Q: How does the starting minibinder sit on its target, an alkylmercury lyase from Actinomycetes?

The target sequence is MDVTVLTVPDCPSLPLVQERLAEALSGQSRIHITHQVVTDHGQAEALGMNGSPTILVNGVDPFAEPGQTPGLACRLYRQDSKLSGAPSVAELRAALAELTSASGAAGT

The binder's starting sequence is PNPAERARNRLIRKDIRQDERNIRAVQAELRRLGPGDSPEIRELRKLLAGIKRILRKFKAMLV

In silico complex, binder last:
């Protein structure tokens, strides 16, 4: 399983994403985390970067919304009326669990 | 500006407008939470300052 964090340079949310990902992945040893800095709209489009930070799980943004377009602007996340620069630990766990469930439970 | 510069400016302006919306959203959230120094408020203040810094960089890229 590969997790990629896409940000612009000096993204204010990068430390928060890293902290929450570490907590969400606690007890899981086979997940590869990569950080990639993106500075170019063409690169953002090619990678599926939907603002900074974007989190890709096996190349797919689990938080993508209809009508969202690639871009370099800051991205805000909202859960239960709380606004943040990163998904919550619960949201990250849910996204990772859904991928693991689909992979290990295909046919259930 | 020439046609290529206008096309590049259009993409940058899209980012600028999104970040202006983001700033307003964070400011509204800080108003909702009120005065204080909770971890949530501190994180939102850091986020706000960072978005403003990035917005200035985008504005400086316009020709």
């Amino acid at each position: 399983m590969d997790v990629t964090v896409l940000t612009v340079p000096d993204c204010p949310s990068l430390p928060l994403v890293q902290e929450r990902l570490a907590e969400a992945l606690s007890g899981q040893s086979r997940i590869h985390i990569t950080h990639q800095v993106v500075t170019d709209h063409g690169q953002a489009e090619a990678l599926g970067m939907n603002g900074s930070p974007t989190i890709l799980v096996n190349g797919v943004d689990p938080f993508a919304e209809p009508g969202q377009t690639p871009g370099l602007a800051c991205r805000l996340y909202r859960q239960d009326s709380k606004l943040s620069g990163a998904p919550s630990v619960a949201e990250l766990r849910a996204a990772l669990a859904e991928l693991t469930s689909a992979s290990g439970a295909a046919g259930t | 500006p020439n046609p290529a510069e206008r096309a590049r400016n259009r993409l940058i302006r899209k980012d600028i407008r999104q970040d202006e919306r983001n700033i307003r959203a964070v400011q509204a959230e800080l108003r909702r939470l009120g005065p204080g120094d909770s971890p949530e408020i501190r994180e939102l203040r850091k986020l706000l300052a960072g978005i403003k810094r990035i917005l200035r960089k985008f504005k400086a890229m316009l020709v």

A: The structures and binding outcomes here are all computed, not measured. The 63-residue binder meets the target with two helices. The first runs along a target loop: binder Lys14 hydrogen-bonds to target Thr69, Asp15 to target His41 and the backbone of Leu72 and Ala73, and both Asp19 and Asn22 to the backbone of target Cys74. Further along, binder Glu29 forms a salt bridge with target Arg78. The second helix sets Leu47, Ile51 and Phe58 against target Gly85, Cys74 and Leu72 respectively, while binder Arg53 and Lys57 reach target Asp10.

Q: The first trial swaps binder Asp19 to Glu, in the first helix. What happens?

A: Predicted binding is improved, and this becomes the running best. Like Asp, Glu lies against target Ala73 and Cys74 and hydrogen-bonds to the Cys74 backbone. The contacts don't explain the gain, though an extra methylene may let the side chain reach the loop more comfortably.

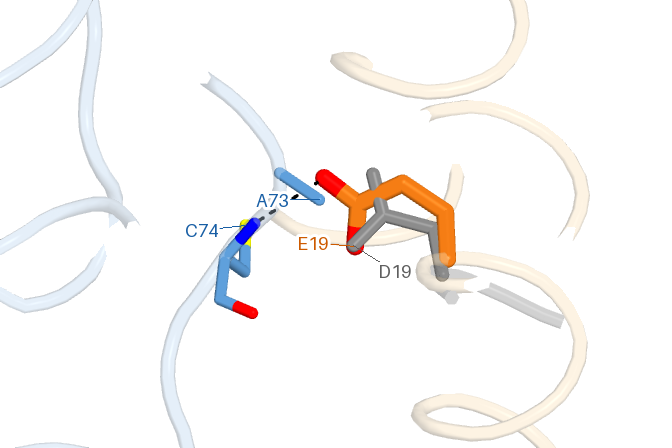
Asp19 to Glu beside target Ala73 and Cys74, with the old side chain gray, the new one orange and target residues blue. Throughout, dashed lines are the polar contacts of just the one model drawn; only those that persist from model to model count as bonds in the text.

Q: What about Glu19 to Tyr, with Leu44 to Met in the second helix?

A: Predicted binding is sharply reduced. Tyr19 bonds to the backbone of target Leu72 instead of Cys74, and binder Asp15 loses its own bond to Leu72. The salt bridge from binder Glu29 to target Arg78 also goes. Met44 rests on target Leu83 just as Leu did, so the bulky ring is the likelier cause, but the swaps aren't separated.

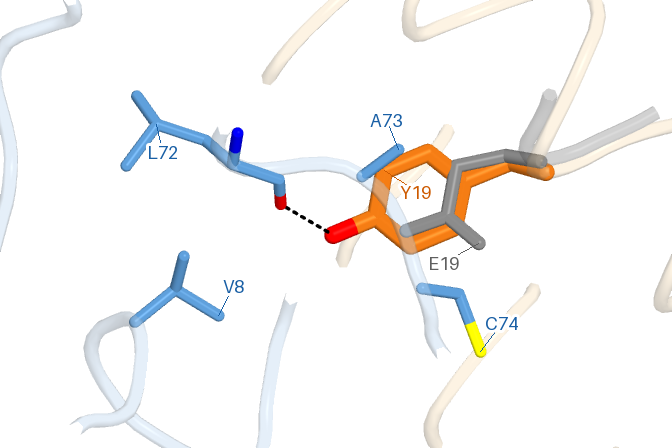
Glu19 to Tyr, with target Val8, Leu72, Ala73 and Cys74.

Q: And Gly50 to Ala, in the second helix?

A: That reduces predicted binding. Gly only grazes target Pro12, whereas the added methyl presses against it. Binder Leu47, Arg53 and Ile54 lose their contacts with target Gly85, Asp10 and Cys74 respectively, which suggests that even a small side chain here pushes the helix away.

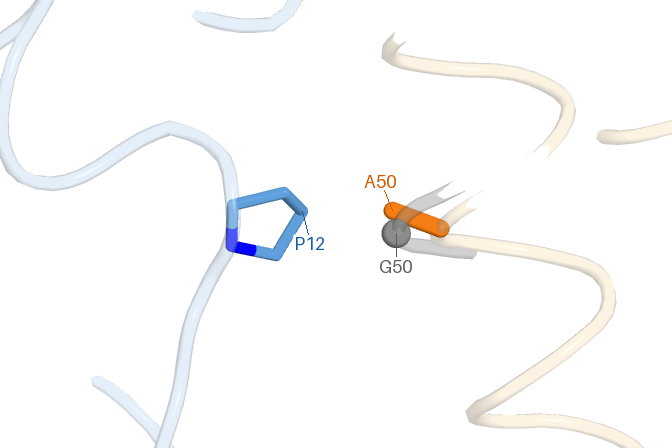
Gly50 to Ala, next to target Pro12.

Q: What comes of Ala25 to Glu in the first helix and Lys57 to Gln in the second?

A: Predicted binding is essentially unchanged, so neither is kept. Glu25 fills out Ala's faint contact with target Leu76 and Leu83 and adds a salt bridge to target Arg78. Gln57, being uncharged, gives up the salt bridge to target Asp10. The two effects could cancel, or both could be small.

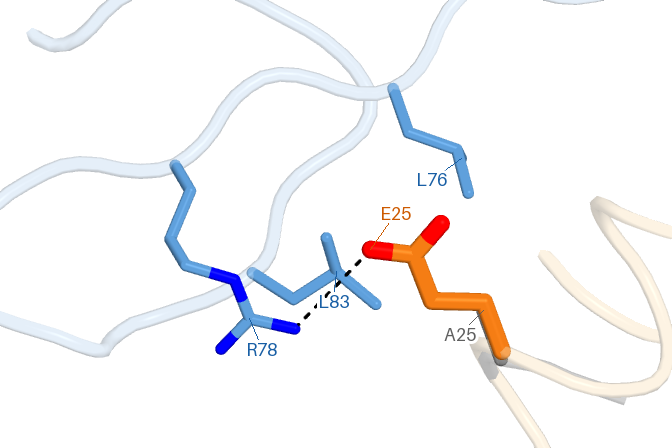
Ala25 to Glu, with target Leu76, Arg78 and Leu83.

Q: How does Ile54 to Leu fare, in the second helix?

A: It leaves predicted binding about where it was. The side chain moves from target Cys74 to target Val8, and binder Arg53 loses its hydrogen bond to the target Asp10 backbone. One hydrophobic contact seems to serve as well as the other, and the running best retains Ile.

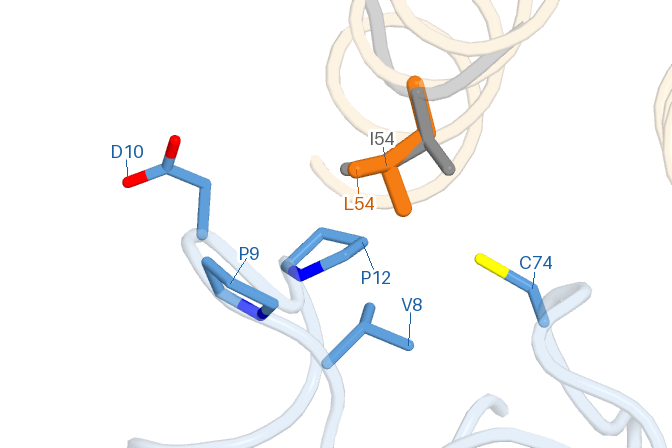
Ile54 to Leu, among target Val8, Pro9, Asp10, Pro12 and Cys74.

Q: What if Asn22 goes to Val and Leu47 to Asn, one in each helix?

A: Together they reduce predicted binding. Val22 touches target Cys74 and Leu76 but cannot make Asn's hydrogen bond to the Cys74 backbone. At position 47, Leu's contact with target Gly85 gives way to a shorter, polar side chain that only brushes target Pro12, Ser13 and Gly85. Either loss could be responsible.

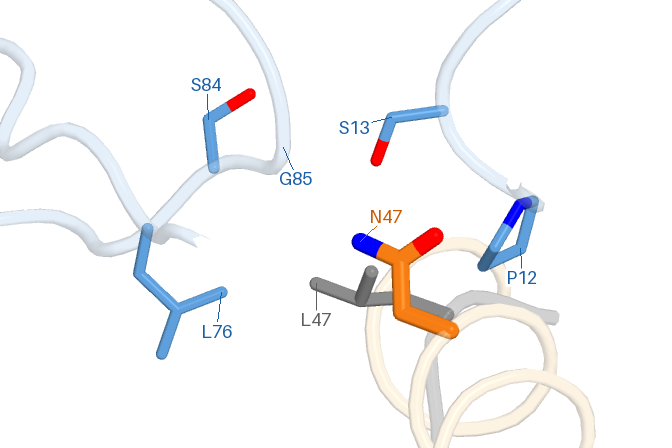
Leu47 to Asn, with target Pro12, Ser13, Leu76, Ser84 and Gly85.

Q: Take Asp15 to Gln in the first helix, with Arg53 to Tyr in the second.

A: The reduction in predicted binding is large. Asp15 hydrogen-bonds to target His41 and the Leu72 backbone, while the longer, neutral Gln makes neither bond, and binder Lys14 lets go of target Thr69. Tyr53 leans on target Asp10 without Arg's backbone bond. The damage looks greater around position 15, though the pair leaves that uncertain.

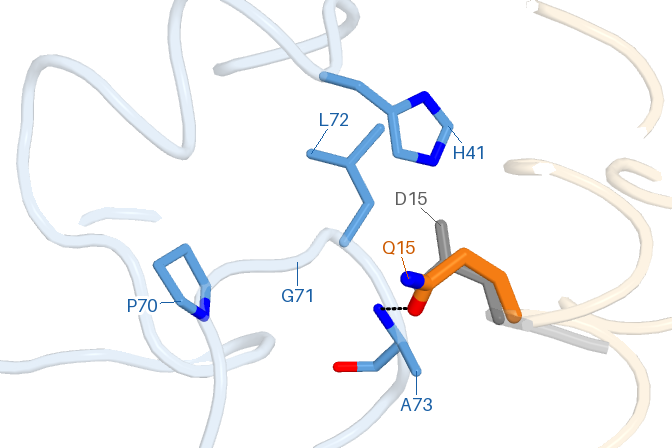
Asp15 to Gln, with target His41, Pro70, Gly71, Leu72 and Ala73.

Q: What do Ile12 to Thr in the first helix and Phe58 to Leu in the second do?

A: They improve predicted binding, and both join Glu19 in the running best. Thr12, like Ile, only skims target His41. Phe58 lay against target Leu72 and Ala73, whereas the smaller Leu hardly reaches Leu72, and binder Asp15 gains contact with target Gly71. Less bulk may let the loop settle against the binder, but neither swap can be credited alone.

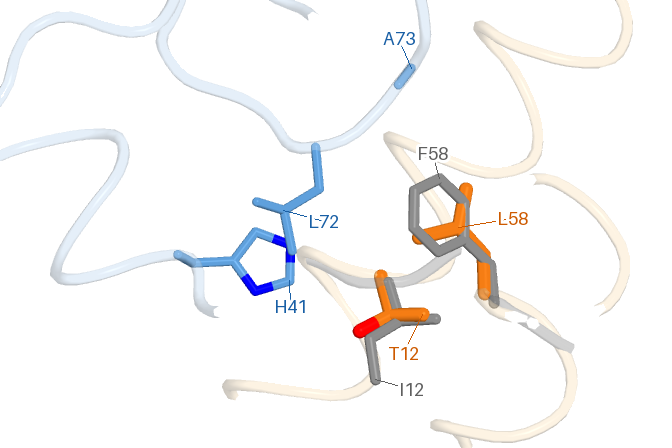
Phe58 to Leu and Ile12 to Thr, with target His41, Leu72 and Ala73.

Q: How about Gly50 to Gln?

A: Predicted binding is reduced. Like Ala, Gln presses on target Pro12, and binder Leu47 again parts from target Gly85. Binder Val26 also leaves target Leu76, although Glu40 picks up target Lys82. A small nonpolar side chain and a longer polar one both do worse than Gly, which points to a shortage of room.

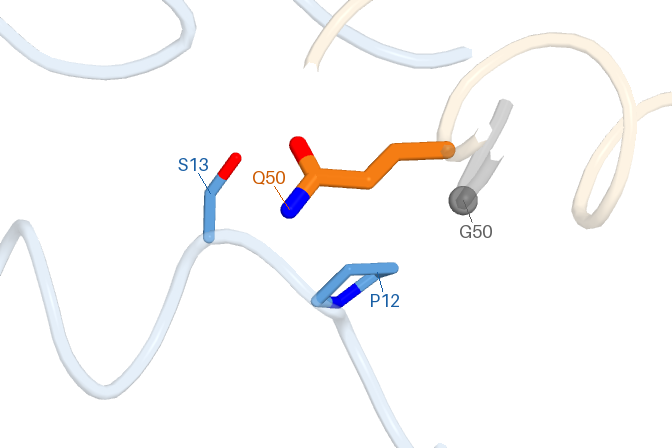
Gln in place of Gly50, near target Pro12 and Ser13.

Q: And Arg8 to Val with Asp15 to Met, both in the first helix?

A: This pair reduces predicted binding. Position 8 is at the fringe of target His41 with either residue. Met15 lies along target Gly71, Leu72 and Ala73 but makes neither of Asp's hydrogen bonds, and the bond from binder Lys14 to target Thr69 disappears. Binder Thr12 now bonds to target His41, apparently without making up the difference.

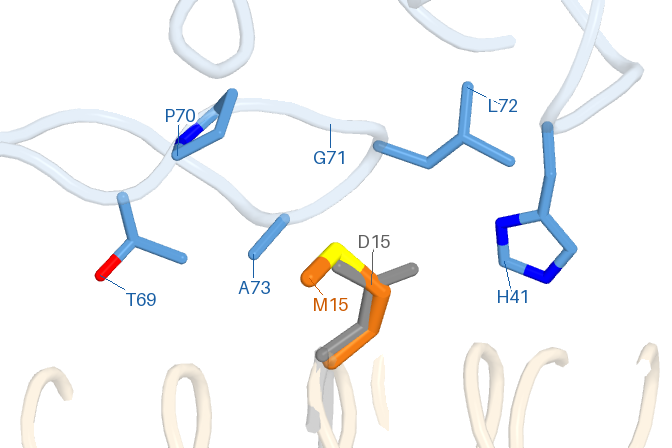
Asp15 to Met, with target His41 and the loop from Thr69 to Ala73.

Q: What happens when Asp15 and Glu19 both go to Ile?

A: Predicted binding is greatly reduced. Ile15 touches only target Ala73 and Ile19 only target Cys74. All their hydrogen bonds are gone, as is the one from binder Lys14 to target Thr69. Binder Glu43 gains a salt bridge with target Arg20, suggesting a shifted pose. Hydrocarbon side chains probably leave the loop's polar backbone without partners.

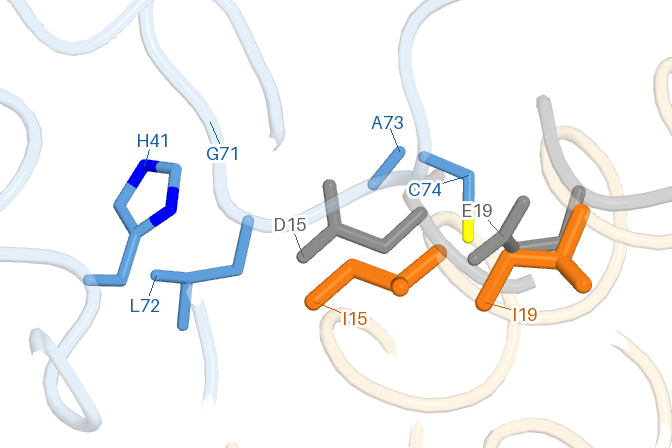
Asp15 to Ile and Glu19 to Ile, with target His41 and Gly71 through Cys74.

Q: What about Asn22 to Ile, together with Ile51 to Trp in the second helix?

A: There is no real change in predicted binding, and neither is carried forward. Ile22 trades the backbone bond to target Cys74 for nonpolar contact, while Trp51 spreads beyond Cys74 to target Arg75 and Leu76. The second helix gains contacts as the first loses some, including the salt bridge from binder Glu29 to target Arg78, so gains and losses may balance.

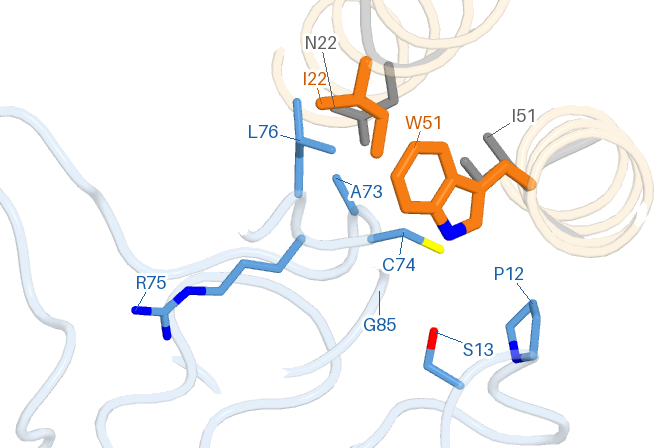
Ile51 to Trp and Asn22 to Ile, with target Pro12, Ser13, Ala73 through Leu76, and Gly85.

Q: And Glu19 to Gln?

A: Predicted binding holds steady, and Glu stays. Gln keeps the contacts with target Ala73 and Cys74 and the bond to the Cys74 backbone. Since it matches Glu in length but is neutral, reach and hydrogen bonding appear to matter more here than charge.

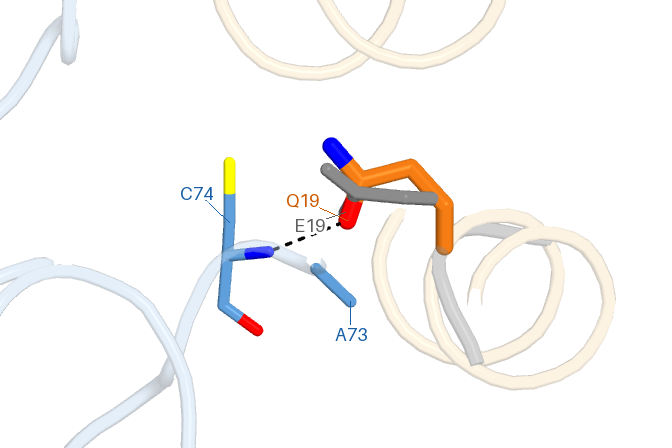
Glu19 to Gln, beside target Ala73 and Cys74.

Q: What does Ala25 to Glu do by itself?

A: Predicted binding is again about unchanged, so Ala remains. Glu once more meets target Leu76 and Leu83 and pairs with target Arg78. That arginine already has binder Glu29 as a partner, which may be why a second adds little. The result also hints that losing Lys57's salt bridge earlier cost little.

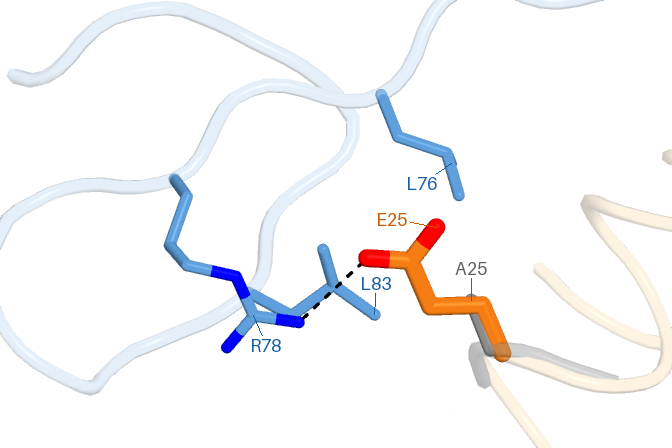
Glu replacing Ala25, near target Leu76, Arg78 and Leu83.

Q: How do Asp15 to Asn and Leu44 to Ile fare?

A: With these, predicted binding is reduced. Asn15 preserves Asp's bonds to target His41 and the Leu72 backbone, while Ile44 largely withdraws from target Leu83. A neutral amide may make weaker hydrogen bonds than a carboxylate, or the looser fit at position 44 may be the cost. This trial can't tell them apart.

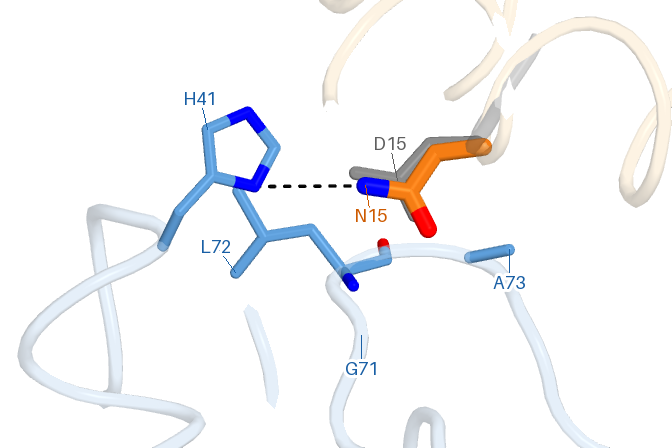
Asp15 to Asn, with target His41, Gly71, Leu72 and Ala73.

Q: What about Thr12 to His?

A: The swap reduces predicted binding. The ring sits against target His41, which Thr only skimmed, and binder Asp15 loses its contact with target Gly71. Extra bulk here may disturb how Asp15 meets the loop.

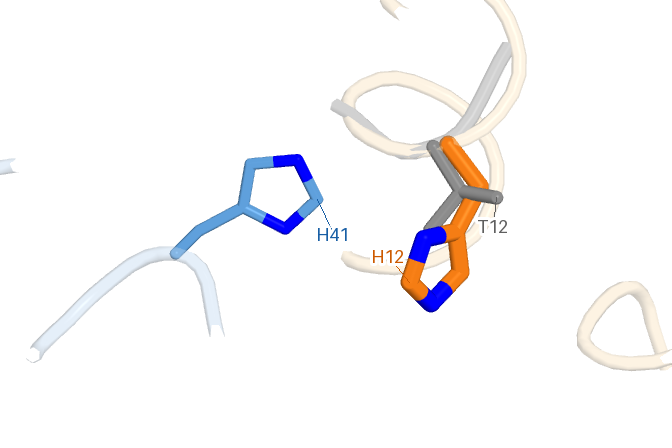
Thr12 to His, next to target His41.

Q: And Asp15 to Glu?

A: Predicted binding is strongly reduced. Glu bonds to the backbone of target Leu72 and Ala73 but misses target His41. Binder Lys14 loses target Thr69, and binder Glu43 finds target Arg20, again suggesting a shifted pose. With the charge preserved and no other swap involved, the extra length is the likely problem.

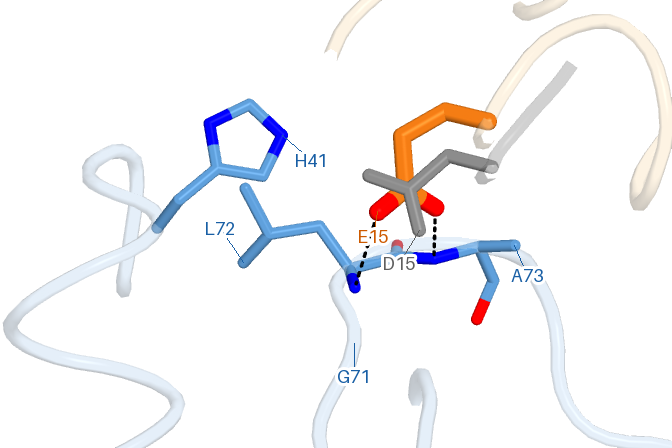
Asp15 to Glu, with target His41, Gly71, Leu72 and Ala73.

Q: What follows from Arg53 to Met?

A: Predicted binding is much the same, so Arg stays. In the running best, Arg53 makes only glancing contact with target Asp10 and Pro12, and Met rests against Asp10. The positive charge seems to contribute little here.

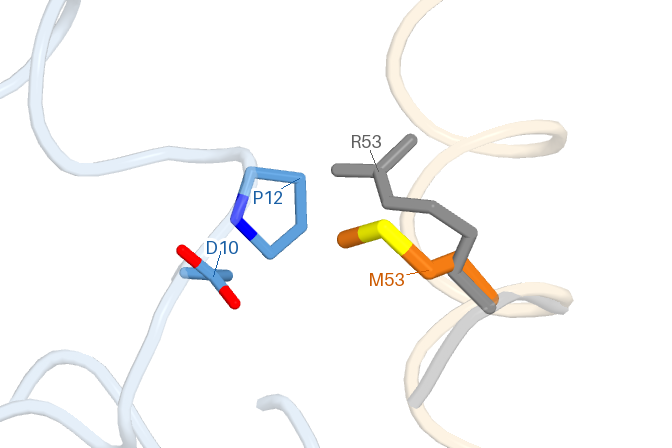
Arg53 to Met, with target Asp10 and Pro12.

Q: Which design is best overall?

A: It is the one carrying Ile12 to Thr, Asp19 to Glu and Phe58 to Leu. Its predicted binding is greatly improved over the start, and its interface is modelled with confidence.

Its sequence is PNPAERARNRLTRKDIRQEERNIRAVQAELRRLGPGDSPEIRELRKLLAGIKRILRKLKAMLV

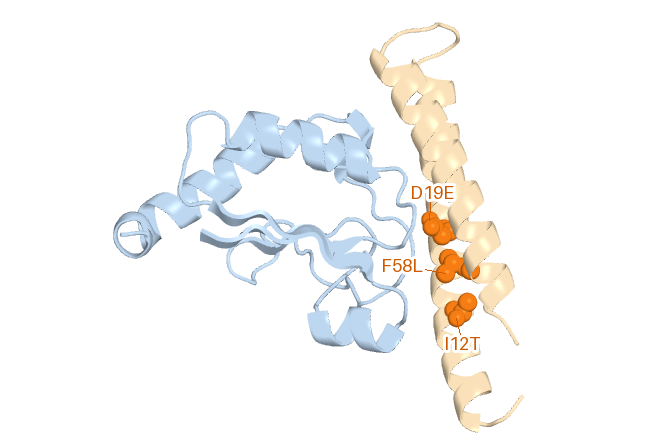
The whole final complex, with the target pale blue, the binder pale orange and side chains that differ from the start as orange spheres.

Q: So what does this target want from a binder?

A: The predictions favor polar side chains of the right length along the target loop from Thr69 to Cys74. Binder position 15 is the most demanding: Asp links target His41 to the Leu72 backbone, and every design replacing it does worse, though only Glu is tried alone. Position 19 favors Glu or Gln for reaching the Cys74 backbone, while designs with Tyr or Ile there, each alongside another swap, fare much worse. Binder Lys14, Asn22 and Glu29 supply further polar links to target Thr69, Cys74 and Arg78.

On the second helix, the best design uses hydrophobic Leu44, Leu47, Ile51 and Ile54 against target Leu83, Gly85 and Cys74. The predictions favor Gly at binder position 50, opposite target Pro12, and the smaller pair of Thr12 and Leu58. They give little reward for another salt bridge to target Arg78, and they argue against lengthening Asp15 or crowding target His41 and Pro12.